User: The target is epoxyqueuosine reductase from the Stenosarchaea group.

Target sequence: MPGVASVVVLGVSVPRGAFSTLPKGRGEYTNTLMAGTATLRVIAFFLARQIEREGFLATIVPTEGSEFGYWYADRATLKADLSLKYAAYHAGLGSFGRNHLLINPDFGARVRMTGILTDAPLDAGSPGAAPFLHPMCEGCGKCAEVCPAGAISWDGSIDRERCADYMFRELGGLRCGMCIRVCPL

Starting minibinder: RLRINVDDVTADEAVDRIMDYRDRYADPGAPVSPLAIRLNRSDDPDGVGNLDVVIPRLDASVRQDPEKRRQSRRVYRAIMRVLLDYVRQ

Advisor: All structures and rankings here come from predictions, not from measurements of binding.

User: What does D46Q do in the first round?

Advisor: It ranks about level with the starting design, which remains the reference, the best design so far. This binder loop position only grazes the target's Phe107 as either aspartate or glutamine, so its charge seems to matter little.

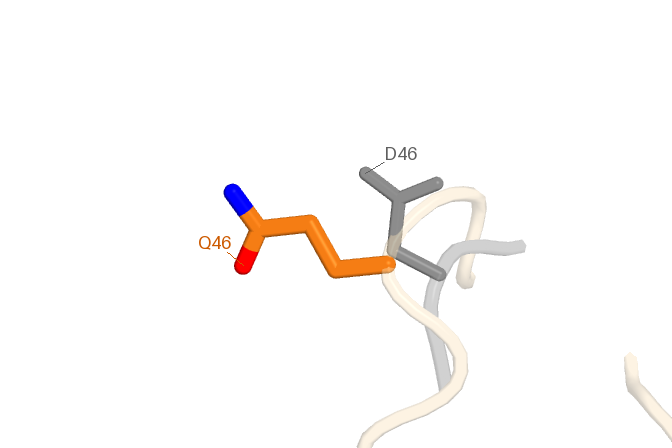
D46Q, with the old side chain gray and the new one orange; target residues, blue in close-ups, are too distant to appear here. These views use one predicted model apiece and draw its polar contacts as dashes; the text counts only contacts that most of the models share.

User: How does R57K compare?

Advisor: The ranking hardly moves. In the binder's third strand, Arg57 rests against the target's Ser6 and Ala124, while lysine lies against Ala124 and Gly125. Either long, positive side chain appears to serve.

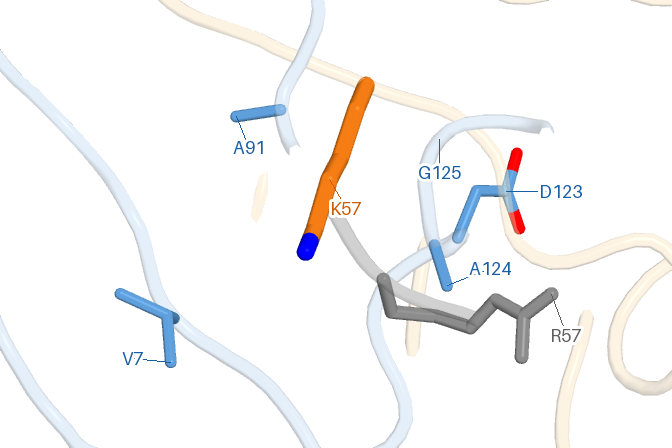
R57K near target Asp123, Ala124 and Gly125, with the old binder laid onto the new pose.

User: And the same replacement at the start of the chain, R1K?

Advisor: There is no clear predicted gain or loss. Lysine keeps the positive charge and the salt bridge that arginine makes with the target's Asp106. Binder Leu58 also picks up contacts with target Ala5, Ser6 and Val7, without evident benefit.

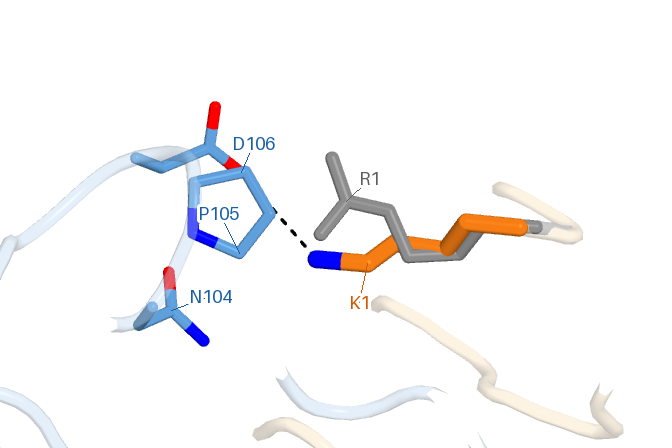
R1K beside target Asn104, Pro105 and Asp106.

User: What happens with R17A?

Advisor: It is on a par with the reference. Neither residue at this spot in the binder's first helix makes lasting contact with the target, which probably explains why the long side chain is dispensable.

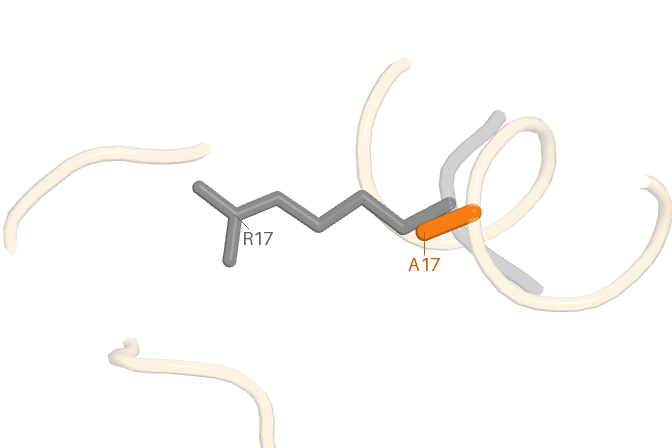
R17A, with no target residue near enough to draw.

User: What about two replacements together, V32I+I79L?

Advisor: The pair ranks about the same. Binder loop residue Val32 touches the target's Ala124 and has a backbone hydrogen bond to Ser126, whereas isoleucine only brushes Ser126. In the binder's third helix, Leu79 keeps isoleucine's hydrophobic contact with target Leu47 and adds Ile51. The effects may cancel, or both may be small.

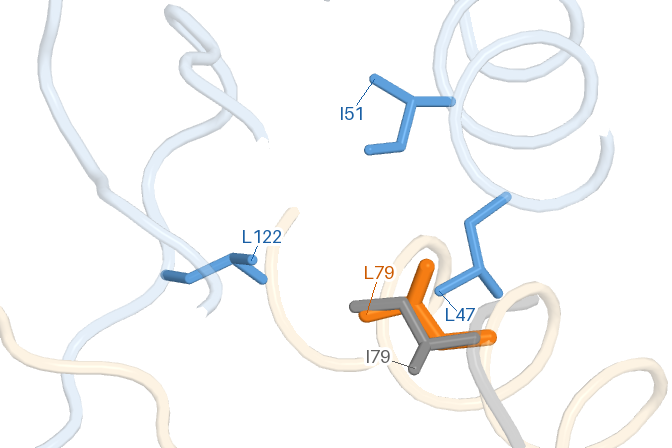
I79L among target Leu47, Ile51 and Leu122.

User: How does G47N+R81S fare?

Advisor: By the model, it is about as likely to bind as the reference. Asn47 settles against the target's Phe107, which the loop's glycine hardly reaches, while Ser81 in the third helix gives up arginine's glancing contact with target Gln50. No replacement so far is carried forward.

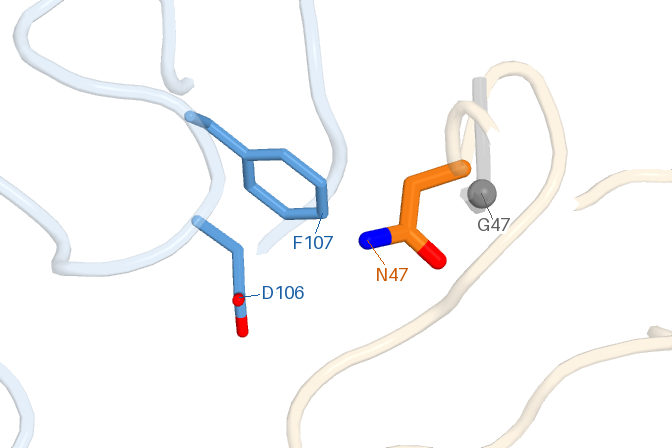
G47N next to target Asp106 and Phe107.

User: What does Y86T do?

Advisor: It ranks lower, so tyrosine stays. Tyr86, in the binder's third helix, lies against the target's helical residues Thr39 and Ile43. Threonine is probably too short to stand in for the ring, but this variant cannot be placed reliably on the target, so its contacts are uncertain.

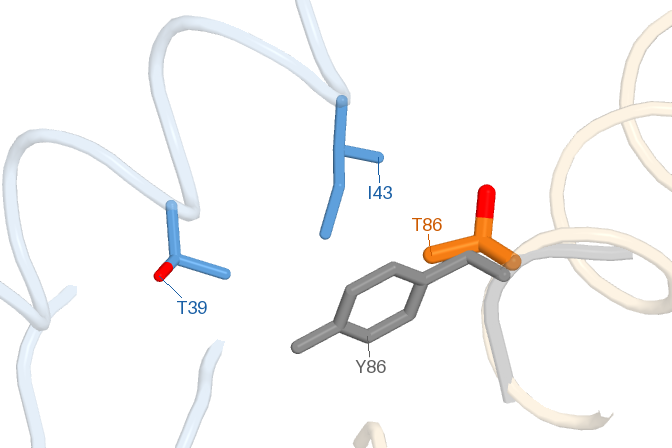
Y86T with target Thr39 and Ile43.

User: What about R22N?

Advisor: This is a large predicted gain, and it becomes the reference. Arg22, in the first helix, forms a salt bridge with the target's Asp123. Asparagine instead hydrogen-bonds to the backbone of target Asp123 and Gly125 and nestles against Asp123 and Ala124. Binder Tyr25 also gains contact with target Ser126 and Pro127. The short amide plausibly lets this loop sit closer to the helix, outweighing both the lost salt bridge and the like charge that binder Asp23 now brings near target Asp123.

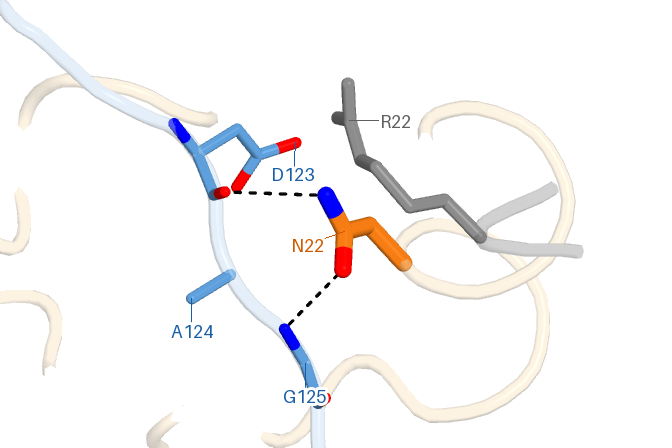
R22N alongside target Asp123, Ala124 and Gly125.

User: With Asn22 in place, how does S72A rank?

Advisor: It ranks worse and is dropped. Ser72, in the third helix, hydrogen-bonds to the backbone of the target's Pro121 and Asp123 and touches Leu122. Alanine has no hydroxyl for those bonds and scarcely reaches Leu122. Binder Asn22 also loses several contacts, suggesting that the serine helps position the loop they share.

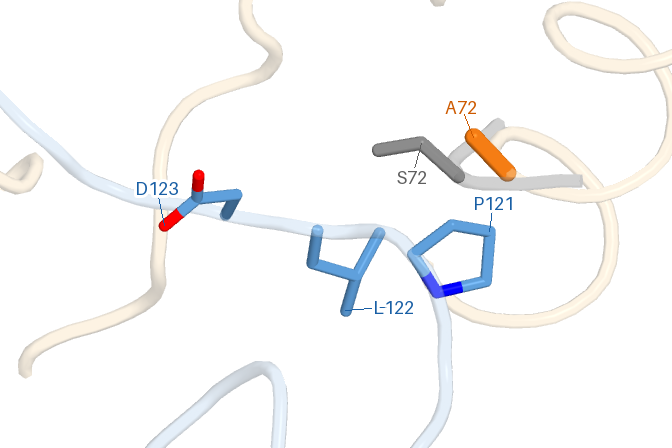
S72A facing target Pro121, Leu122 and Asp123.

User: And V62I?

Advisor: It is superior by the score, so Ile62 joins Asn22 in the reference. Valine in the binder's second helix touches the target's Pro121 and Asp123. Isoleucine keeps both and reaches Leu122, so its extra carbon probably improves the hydrophobic fit, although a few contacts elsewhere along that loop disappear.

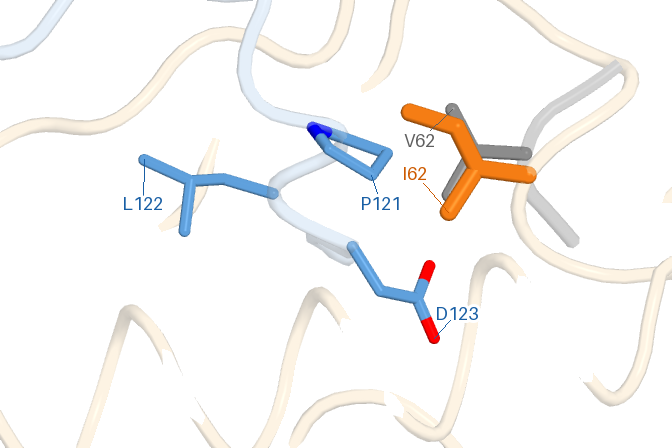
V62I beside target Pro121, Leu122 and Asp123.

User: What happens with N22F?

Advisor: The design ranks far lower, and Asn22 is retained. Phenylalanine still touches the target's Asp123, but its ring cannot make asparagine's hydrogen bonds to the backbone. The salt bridge from binder Arg69 to target Asp123 also goes. Taken with the arginine result, this suggests that position 22 needs compact hydrogen bonding more than bulk.

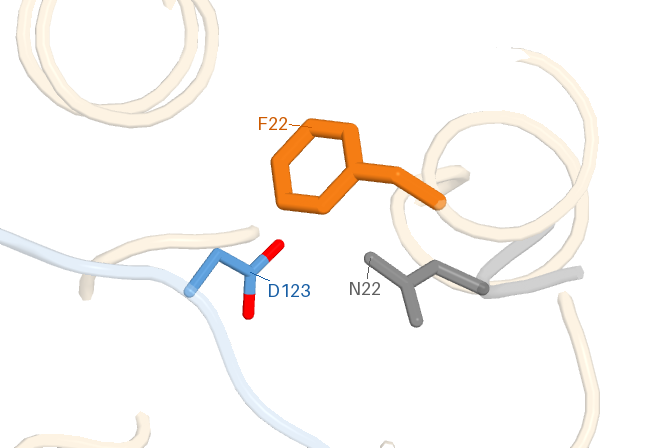
N22F near target Asp123, with the old binder superimposed on the new pose.

User: How does R1M+P34Y compare?

Advisor: By the model, it is far more likely to bind, and both replacements enter the reference. Met1 keeps arginine's contact with the target's Leu93 but loses the salt bridge to Asp106. In the second strand, Tyr34 preserves proline's contacts with target His90 and Ala91 and its backbone pairing with Ser126, while adding contact with Ala87 and another backbone hydrogen bond to Ser126. Tyrosine offers a broad ring and a backbone NH that proline lacks, which may help, but this round cannot separate the two replacements.

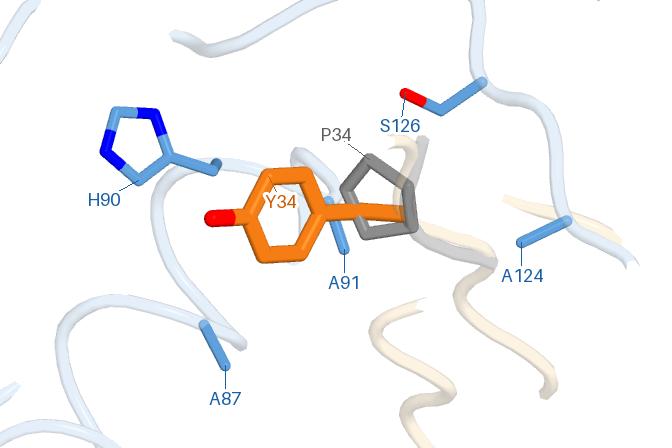
P34Y with target Ala87, His90, Ala91, Ala124 and Ser126.

User: What does S72F do?

Advisor: It brings a large predicted loss, so serine stays. Phenylalanine leans on the target's Leu122, but the hydrogen bonds to the backbone of Pro121 and Asp123 vanish, and the binder sits differently. Like alanine, it lacks the hydroxyl, and its bulk may also crowd the loop.

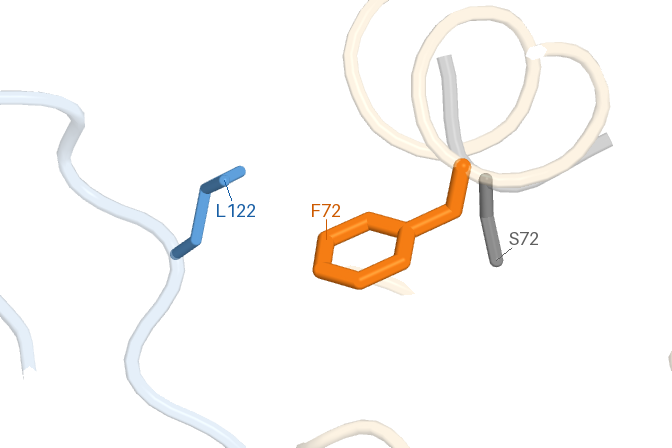
S72F by target Leu122, with the old binder overlaid on the new pose.

User: And D52V?

Advisor: That one is inferior by the score and is set aside. In the third strand, both residues pair with the backbone of the target's Gly11 and touch Leu93, but only aspartate hydrogen-bonds to Asn104. Binder Arg38 loses its own bond to Asn104 too, so valine probably disrupts a small polar network. A new salt bridge from binder Arg3 to target Asp106 does not make up the difference.

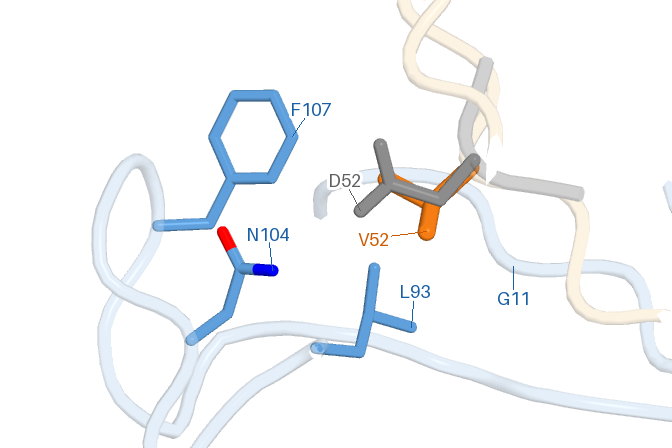
D52V amid target Gly11, Leu93, Asn104 and Phe107.

User: Where does A78L rank?

Advisor: Roughly level with the reference, which keeps alanine. From the third helix, Ala78 touches the target's Glu54, and leucine reaches Gln50 as well. These polar neighbours may offer little reward for a larger hydrophobic group, and binder Arg74 loses its hydrogen bond to the backbone of target Glu54.

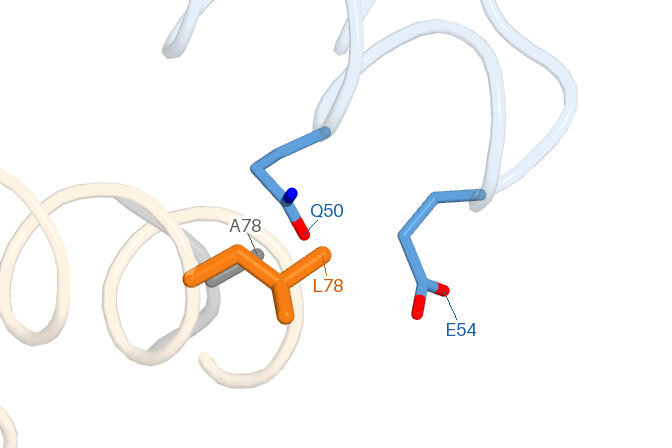
A78L next to target Gln50 and Glu54.

User: What about R74Y?

Advisor: The ranking is essentially unchanged, and arginine stays. Arg74, also in the third helix, forms a salt bridge with the target's Glu54 and hydrogen-bonds to its backbone. Tyrosine merely rests against that residue, so those polar bonds appear dispensable.

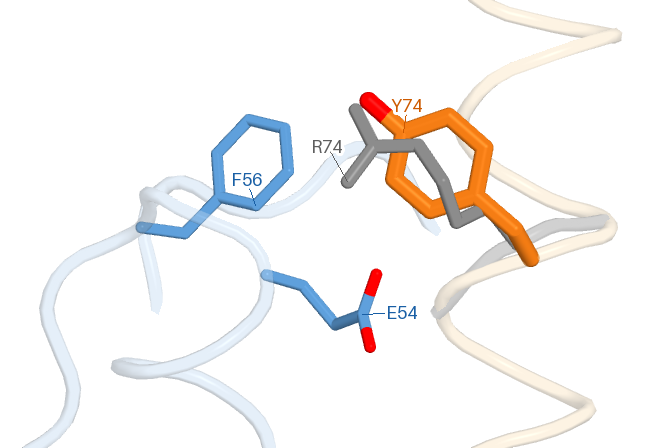
R74Y with target Glu54 and Phe56.

User: Which design ranks highest overall?

Advisor: The one carrying R1M+R22N+P34Y+V62I, which ranks far higher than the start and has a confidently predicted interface.

Final sequence: MLRINVDDVTADEAVDRIMDYNDRYADPGAPVSYLAIRLNRSDDPDGVGNLDVVIPRLDASIRQDPEKRRQSRRVYRAIMRVLLDYVRQ

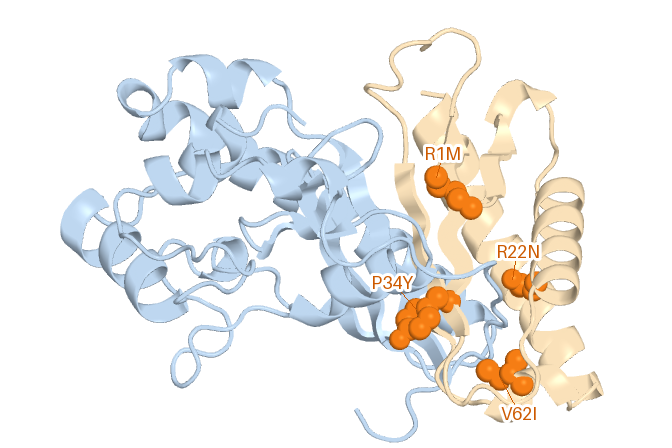
The whole final complex, with the target pale blue, the binder pale orange and the side chains that differ from the start as orange spheres.

User: What does this target want from a binder?

Advisor: The predictions favor a close fit to the target's loop from Pro121 to Pro127. On the binder, that means small polar side chains that bond to its backbone, Asn22 and Ser72, with hydrophobic Ile62 alongside. Met1 and Tyr34 are favored as a pair, with methionine on target Leu93 and tyrosine on target Ala87, His90 and Ala91.

The modelled interface also rests on the binder's third strand pairing with target Val7, Val9 and Gly11, where binder position 52 favors a hydrogen-bond acceptor for target Asn104. The binder's third helix lays hydrophobic Ile79, Val82 and Leu83 against target Leu47, and favors a large ring at position 86 against target Thr39 and Ile43.

Binder positions 17, 46, 57, 74 and 78 tolerate the replacements tried, and a salt bridge alone is a poor guide to rank. The predictions argue against arginine or phenylalanine at 22, alanine or phenylalanine at 72, valine at 52 and threonine at 86.